The target is RelE, the toxin of a bacterial toxin-antitoxin addiction module. The site considered here spans several of its beta strands and the neighboring helices, where hydrophobic side chains lie among charged ones. The binder is a nanobody. All structures and binding effects described here come from computation, and none is an experimental result.

Target sequence: MKYKILFHPQAAREVEKLDNRVKLLVFKQIKKLSLTPGLGHELGNKQGFDLSGYRKIYADKKKLRIIYKFADETIFVQIIAVGKRESMEVYKKAAKRRE

Starting nanobody: EVQLVESGGGVVQPGGSLRLSCAASGFSISLLDLYWYRQAAGIERELIASIDIFGDPDYVDSVKGRFTISRDNSENTMYLQMNSLRAEDTGLYYCAAEIDKGYRPTYYWGQGTLVTVSS

Predicted starting complex, target first:
């Protein structure tokens, strides 16, 4: 079963700013999510940011972190944030983008 | 302004070829799934080909092997190469893009380009 990929508007801007080589590496990992959305690590409370129900995967030799969620009933994956692995900013951004 | 504009339609003999273009303006196609639809007179608009954000195409059986969908994100344009055209391929061809406006998918449509296959 293939999940549709949707991007939060701010996550779309983060992806569009990547150079083409890095963007292709990010797309490769996102393609895995379209086939196996449970692949990423479940998140919970991250330094005071409640990300329960969200997951993460890495891209570009673990230099980038991709935060996402998915829903079996709608068969889609939503990319919430993409940012540098070394920074907690991606978790802060994801927490602000929660519905 | 968000626009999709089709071009490349025309009159061609059976067995001929046409290449349709769908140029987007006002938004980027790179993160969107894209579609070609066609509509013959008196018939509902039908999906004929799609291409996802990864560049993976899909086709309905009636065009598989004859039509090729592709995308060029750097030119913000999608294409449909139509070979071995038949009379039943005659119709108005539309491109469409599926976008997420607040987590609910919405479609943008072009105006259509006419393809006529006749002797």
């Amino acid at each position: 079963m293939k999940y549709k990929i949707l991007f939060h508007p701010q996550a779309a801007r983060e992806v569009e700013k990547l150079d083409n080589r890095v963007k292709l590496l990010v797309f490769k990992q996102i393609k895995k999510l379209s086939l196996t959305p449970g692949l990423g690590h479940e998140l919970g409370n991250k330094q005071g940011f409640d990300l329960s129900g969200y997951r993460k995967i890495y891209a570009d030799k673990k230099k980038l972190r991709i935060i996402y969620k998915f829903a079996d009933e709608t068969i889609f994956v939503q990319i919430i944030a993409v940012g540098k692995r070394e920074s907690m900013e991606v978790y802060k951004k994801a927490a602000k983008r929660r519905e | 302004e968000v626009q999709l504009v089709e071009s490349g339609g025309g009159v061609v003999q059976p067995g001929g070829s046409l290449r349709l273009s769908c140029a987007a303006s006002g938004f980027s196609i790179s993160l969107l799934d894209l579609y070609w639809y066609r509509q013959a007179a008196g018939i509902e608009r039908e999906l004929i080909a799609s291409i996802d954000i990864f560049g993976d195409p899909d086709y309905v059986d009636s065009v598989k092997g004859r039509f090729t969908i592709s995308r060029d994100n750097s030119e913000n344009t999608m294409y449909l190469q139509m070979n071995s055209l038949r009379a039943e391929d005659t119709g108005l061809y539309y491109c469409a893009a599926e976008i997420d406006k607040g987590y609910r998918p919405t479609y943008y449509w072009g105006q259509g380009t006419l393809v006529t296959v006749s002797s």

Residues are numbered sequentially along each chain, without an antibody numbering scheme. Of the nanobody's binding loops, CDR1 reaches the helical surface around target E16 and F27, CDR2 lies by target I5 and K31, and CDR3 crosses the strands near target L6 and Q78. Each mutant is made from the best design so far, called the template, and compared with it.

## Mutant 1: I53V/F54Y

The CDR2 pair I53V/F54Y is predicted to destabilize the complex greatly. In the template, I53 rests on target I5 and F7, and F54 on target I5, I30 and K31. Valine shortens one side chain, while tyrosine adds a hydroxyl that may be costly to bury. The mutant cannot be placed reliably, so neither explanation can be checked, and the starting design remains the template.

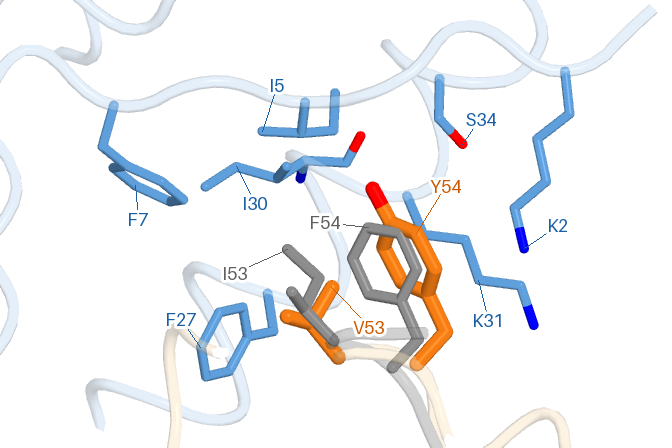
I53V and F54Y near target I5, F7, I30 and K31, with old side chains gray, new ones orange and target residues blue. Here and below, any dashes link polar atoms that lie close in one sampled model; the text goes by what most predictions agree on, which may be fewer bonds.

## Mutant 2: S30L/Y103F

S30L/Y103F is computed to be favorable. In CDR1, S30 hydrogen-bonds to target E16, whereas leucine lies against target E16, K23 and F27. In CDR3, removing the hydroxyl shifts the ring's contacts from target Q78 and E99 to K69, F76 and Q78. Both positions gain an aromatic neighbor, so either could contribute better nonpolar packing. Both mutations enter the template.

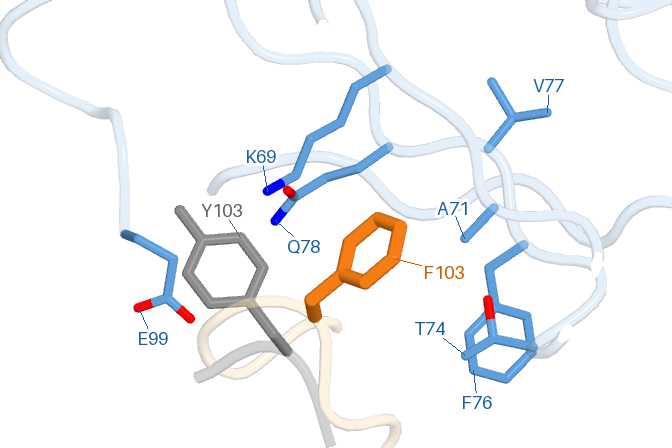
Y103F beside target K69, F76, Q78 and E99.

## Mutant 3: L30Y/F103Y

L30Y/F103Y gives a poorer predicted binder. It puts a bulky ring where L30 meets target E16, K23 and F27, and restores the hydroxyl to the ring beside target F76. No dependable structure emerges to show which change matters, and the template keeps L30 and F103.

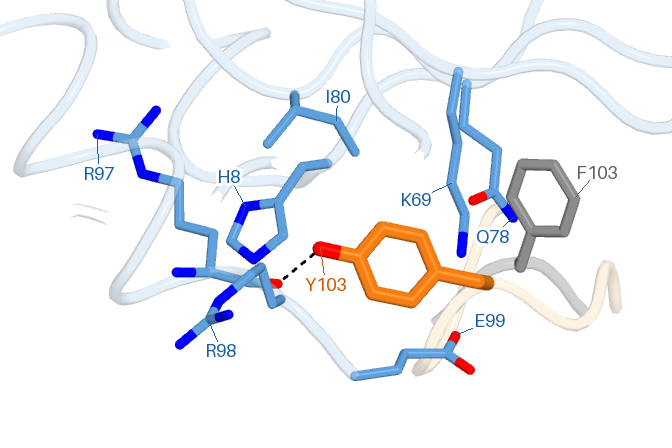
F103Y with target K69, Q78, I80 and E99.

## Mutant 4: D33N

D33N, in CDR1, is predicted to stabilize the complex. The aspartate only grazes target K4 in the template, but asparagine hydrogen-bonds to the backbone of target I5. Binder E98 and P105 also gain contact with target L6.

The two side chains are nearly the same size, yet an amide can donate a hydrogen bond and a carboxylate cannot. That probably makes asparagine the better partner for this strand. N33 is carried forward.

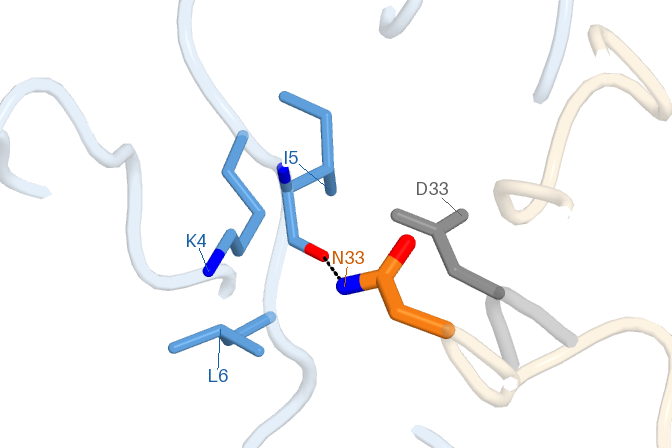
D33N next to target K4, I5 and L6.

## Mutant 5: E98W

E98W is expected to hurt badly. In CDR3, E98 lies against target K4 and L6 and forms a salt bridge with the lysine. Tryptophan touches the same residues but cannot pair with the charge, and binder F103 moves from target F76 toward I80 and R98. Extra bulk seems a poor substitute for the salt bridge, and E98 stays.

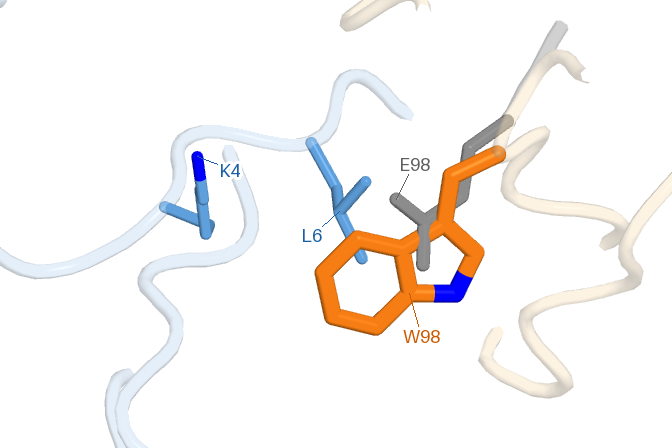
E98W against target K4 and L6.

## Mutant 6: D100N

The CDR3 mutation D100N is computed to be unfavorable. Its own contacts do not explain why, since both side chains touch target L6 and Q78 and hydrogen-bond to Q78. Binder F103 does leave target F76 and Q78 for R98, so the effect may pass through the shape of the loop. The same acid-to-amide swap can evidently have opposite effects at different positions.

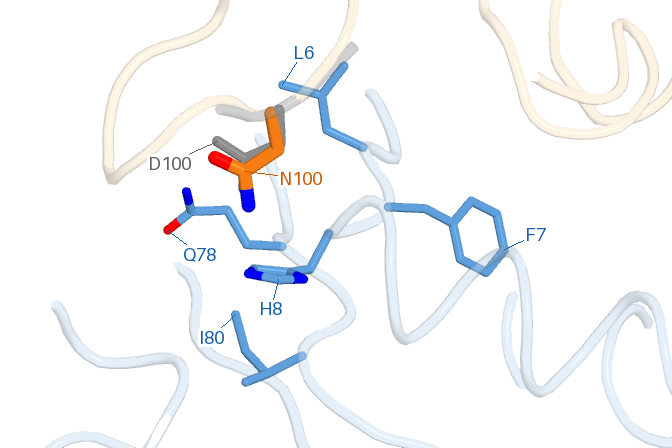
D100N among target L6, H8 and Q78.

## Mutant 7: F103L

With F103L, the nanobody is a poorer predicted binder. Phenylalanine spans target K69, F76 and Q78, while leucine reaches only Q78. Leucine is still hydrophobic, but it appears to give up the ring's broad contact without supplying anything in return.

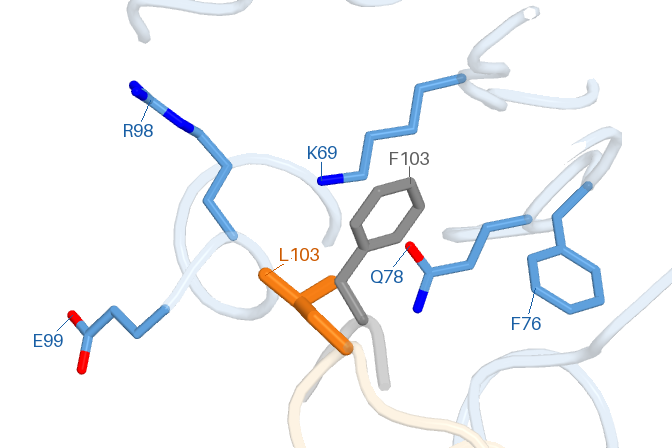
F103L near target K69, F76 and Q78.

## Mutant 8: L31N/P105L

L31N/P105L is computed to be strongly unfavorable. In CDR1, L31 nestles among target F7, A12, V15, E16 and F27, of which asparagine retains only F7. In CDR3, replacing P105 with leucine preserves contact with target F76 but loses L6.

The disturbance spreads: binder N33 loses its bond to target I5, and binder I53 and E98 come away from target F7 and L6, respectively. A polar amide in a largely nonpolar patch is a plausible cause, though the proline change may share the cost.

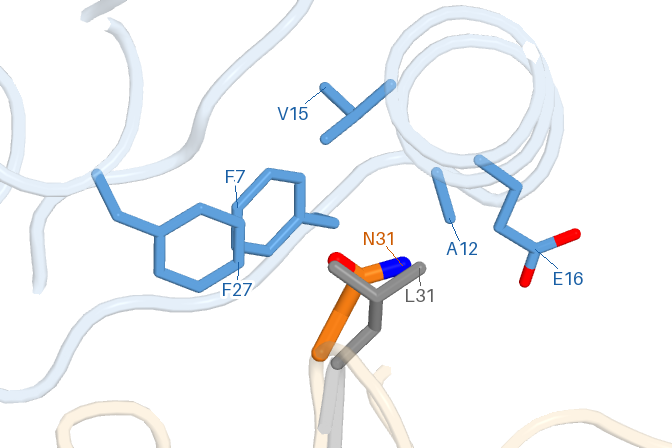
L31N surrounded by target F7, A12, V15, E16 and F27.

## Mutant 9: L30V/I53M

Together, L30V/I53M is expected to hurt. Binder L30 only brushes target F27 in the current template, and valine makes fuller contact with it. Methionine keeps the partners of binder I53, namely target I5, F7 and F27. These local contacts offer no clear explanation. Farther off, binder D100 trades packing against target Q78 for F7, and binder F103 trades target F76 for I80, which may reflect a shift in how CDR3 sits.

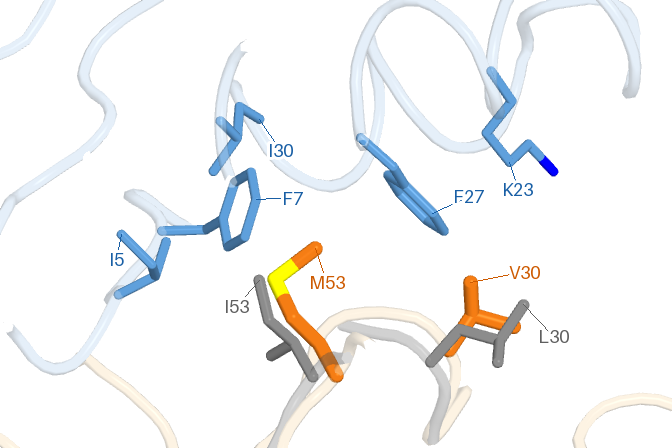
L30V and I53M with target I5, F7, K23 and F27.

## Mutant 10: F54Y/F103T

F54Y/F103T makes a much poorer predicted binder. In the template, F54 is enclosed by target I5, F27, I30, K31 and S34, and F103 covers target K69, F76 and Q78. The mutant has no trustworthy placement. Both mutants containing F54Y fare very poorly, which casts suspicion on the hydroxyl, but neither tests it alone.

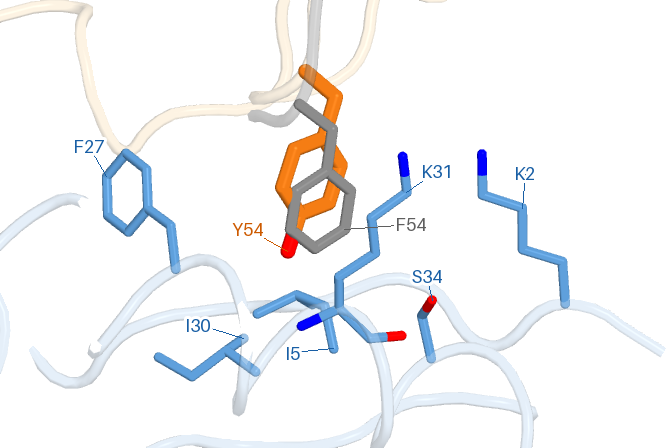
F54Y among target I5, F27, I30, K31 and S34.

## Mutant 11: F103R

F103R is predicted to destabilize the complex. Arginine abandons target K69, F76 and Q78 and lies against target E99, without a salt bridge. Binder D100 also loses contact with target L6. The long, positive side chain may be ill suited to a spot beside a lysine, and its new contact apparently does not compensate.

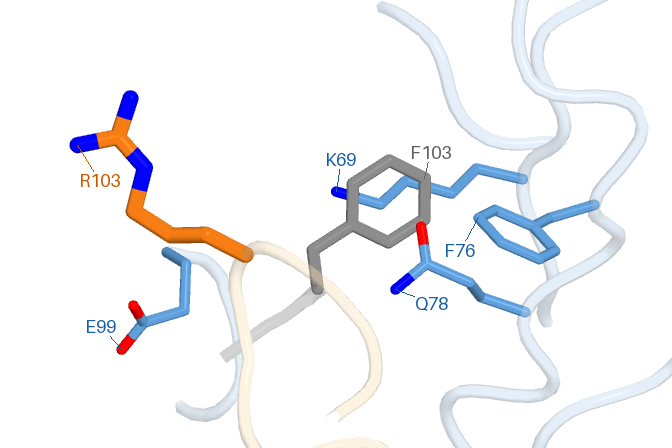
F103R alongside target K69, F76, Q78 and E99.

## Mutant 12: F54E/F103R

The combination F54E/F103R is expected to hurt severely, and its binding geometry is unresolved. Since F103R alone carries a smaller penalty, F54E probably adds to the damage. That would make chemical sense: a carboxylate is hard to strip of water, and target I5, F27 and I30 offer it a greasy surface.

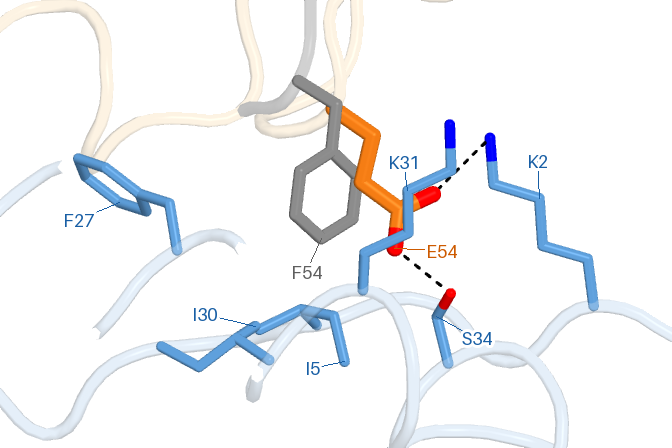
F54E near target I5, F27, I30 and K31.

## Mutant 13: E98I/D100H

E98I/D100H is computed to be highly unfavorable. Isoleucine loses the salt bridge to target K4 and scarcely reaches L6. Histidine still touches target L6, but its link to Q78 is now a backbone hydrogen bond, and binder P105 lifts off target L6 and F76. As with E98W, a large penalty accompanies loss of the charge pair, although here the histidine may also contribute.

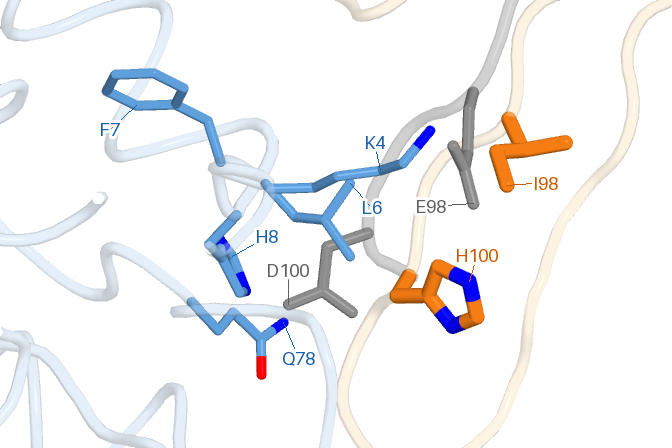
E98I and D100H with target K4, L6, H8 and Q78.

## Mutant 14: I53M/D100R

A poorer predicted binder results from I53M/D100R. Methionine again keeps target I5, F7 and F27. Arginine retains target L6 but gives up both the packing and the hydrogen bond with Q78. Binder N33 also loses its backbone bond, and binder E98 its packing against target K4 and L6. Reversing the charge and lengthening the side chain may unsettle the strand contacts, but I53M cannot be excluded.

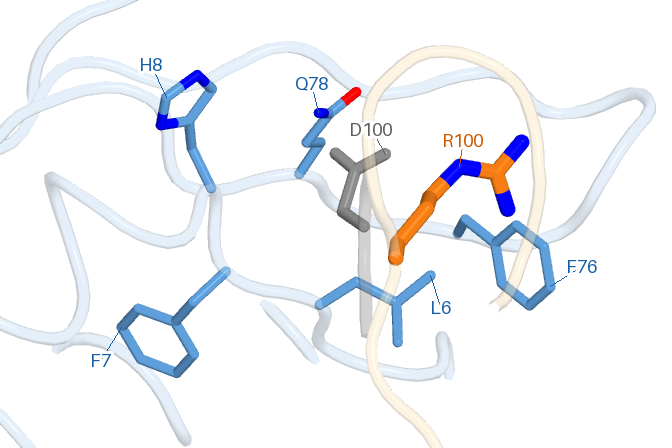
D100R beside target L6, H8, F76 and Q78.

## Mutant 15: L31N/N33F

L31N/N33F is predicted to destabilize the complex sharply. It makes the leucine facing target F7, A12 and V15 polar, and replaces the amide bonded to target I5 with a ring that cannot make that bond. Both changes look mismatched to their surroundings, though the modelled complex is too uncertain to show new contacts.

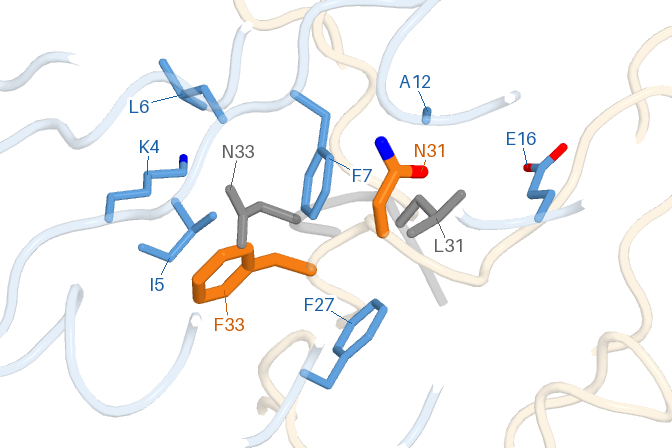
L31N and N33F near target K4, I5, F7, A12 and F27.

## Mutant 16: F103T/P105F

The CDR3 pair F103T/P105F is computed to be unfavorable. Threonine loses target K69, F76 and Q78 and merely skims E99. Phenylalanine at binder position 105 meets target L6 and F76, just as proline does, while binder D100 slips from target L6 to F7. Placing the ring farther along the loop brings it no new partners and does not seem to repay what is lost.

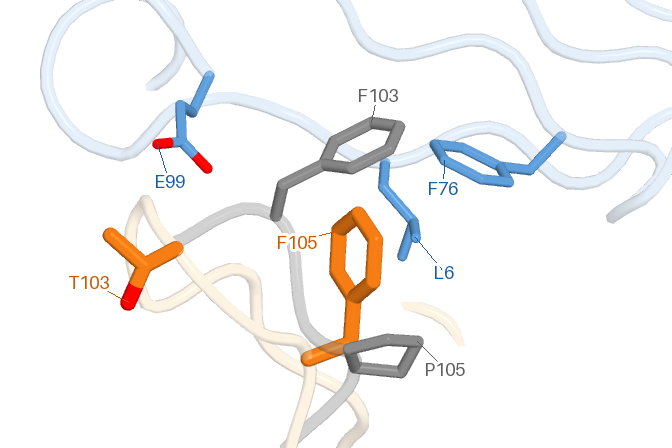
F103T and P105F with target L6, F76 and E99, the old binder superimposed on the new pose.

## Mutant 17: L31K/G102H

L31K/G102H is expected to hurt a great deal. Lysine brings a charge to the mostly hydrophobic seat of binder L31. Histidine replaces a CDR3 glycine that has only marginal contact with target E99 but may give the loop useful freedom. With no reliable arrangement for the mutant, both remain possible causes.

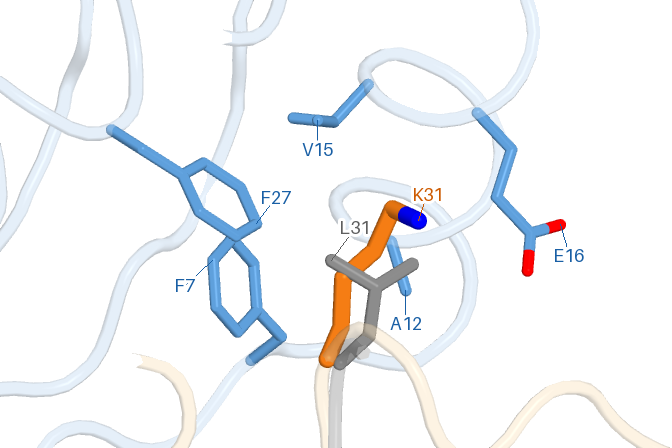
L31K among target F7, A12, V15, E16 and F27.

## Mutant 18: F103D/P105V

F103D/P105V is a poorer predicted binder than the template. Aspartate finds no lasting partner in place of target K69, F76 and Q78. Valine hardly reaches target L6, whereas proline rests on both L6 and F76. This stretch of CDR3 appears to lose much of its hold on the strands.

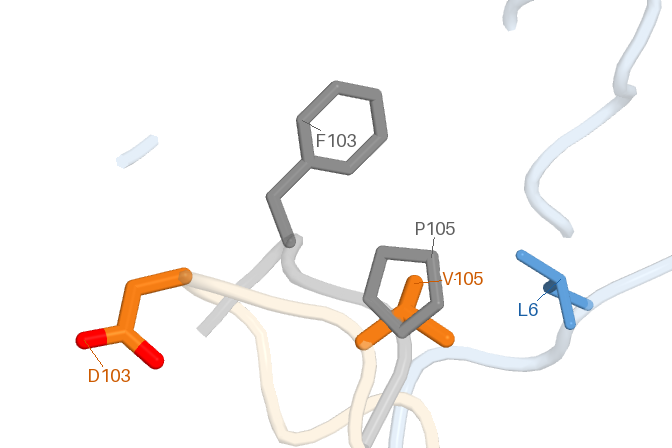
F103D and P105V near target L6, with the old binder overlaid on the new pose.

## Mutant 19: L30A/F103G

L30A/F103G is predicted to stabilize the complex. Alanine, like the leucine it replaces, makes only glancing contact with target F27. Glycine gives up the ring's packing but forms a backbone hydrogen bond with target Q78. Binder L31 loses contact with target V15.

Glycine can adopt backbone angles that other residues disfavor, which may let the loop approach the strand in a way that leucine, arginine, threonine and aspartate do not. Neither mutation is tested alone, however, so the gain belongs to the pair, and both are kept.

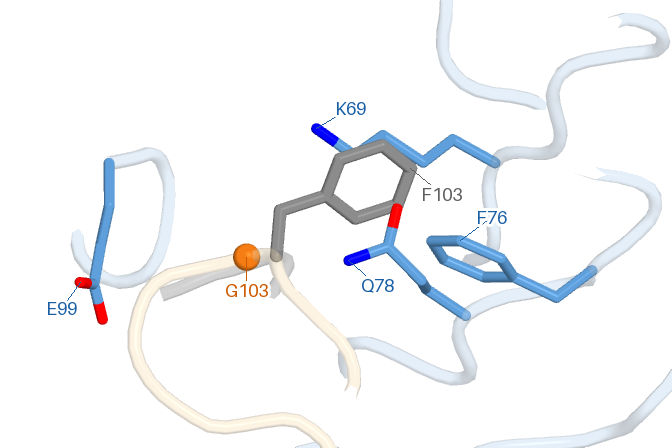
F103G beside target K69, F76, Q78 and E99.

## The resulting design

Mutant 19 is the best design overall. It differs from the start by S30A/D33N/Y103G and is a far better predicted binder, although confidence in its modelled interface is only moderate.

Final nanobody: EVQLVESGGGVVQPGGSLRLSCAASGFSIALLNLYWYRQAAGIERELIASIDIFGDPDYVDSVKGRFTISRDNSENTMYLQMNSLRAEDTGLYYCAAEIDKGGRPTYYWGQGTLVTVSS

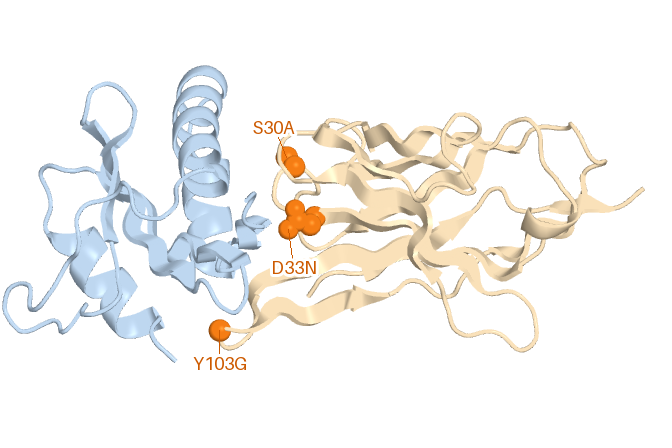
The whole final complex, with the target pale blue, the binder pale orange and side chains that differ from the start shown as orange spheres.

On the helical side of the site, the predictions favor hydrophobic residues at binder positions 31, 53 and 54. Leucine, isoleucine and phenylalanine there together cover target I5, F7, A12, F27 and I30. Around them, the binder's own F27 rests on target P9 and A12, its S28 hydrogen-bonds to target E16, and its D52 and D56 pair with target K2, though none of these outer positions is varied.

Along the strands, the predictions favor specific polar partners: binder N33 for the backbone of target I5, binder E98 for target K4, and binder D100 for target Q78. Binder P105 adds a compact cover for target L6 and F76. Bulk is not required everywhere, since alanine at binder position 30 with glycine at 103 is preferred to leucine with phenylalanine.

The models argue against replacing binder E98 or D100, and against side chains at position 103 that lose the ring's packing without gaining the backbone bond. They also disfavor every mutant that brings a polar or charged group to binder position 31 or 54, although that evidence comes from paired mutations.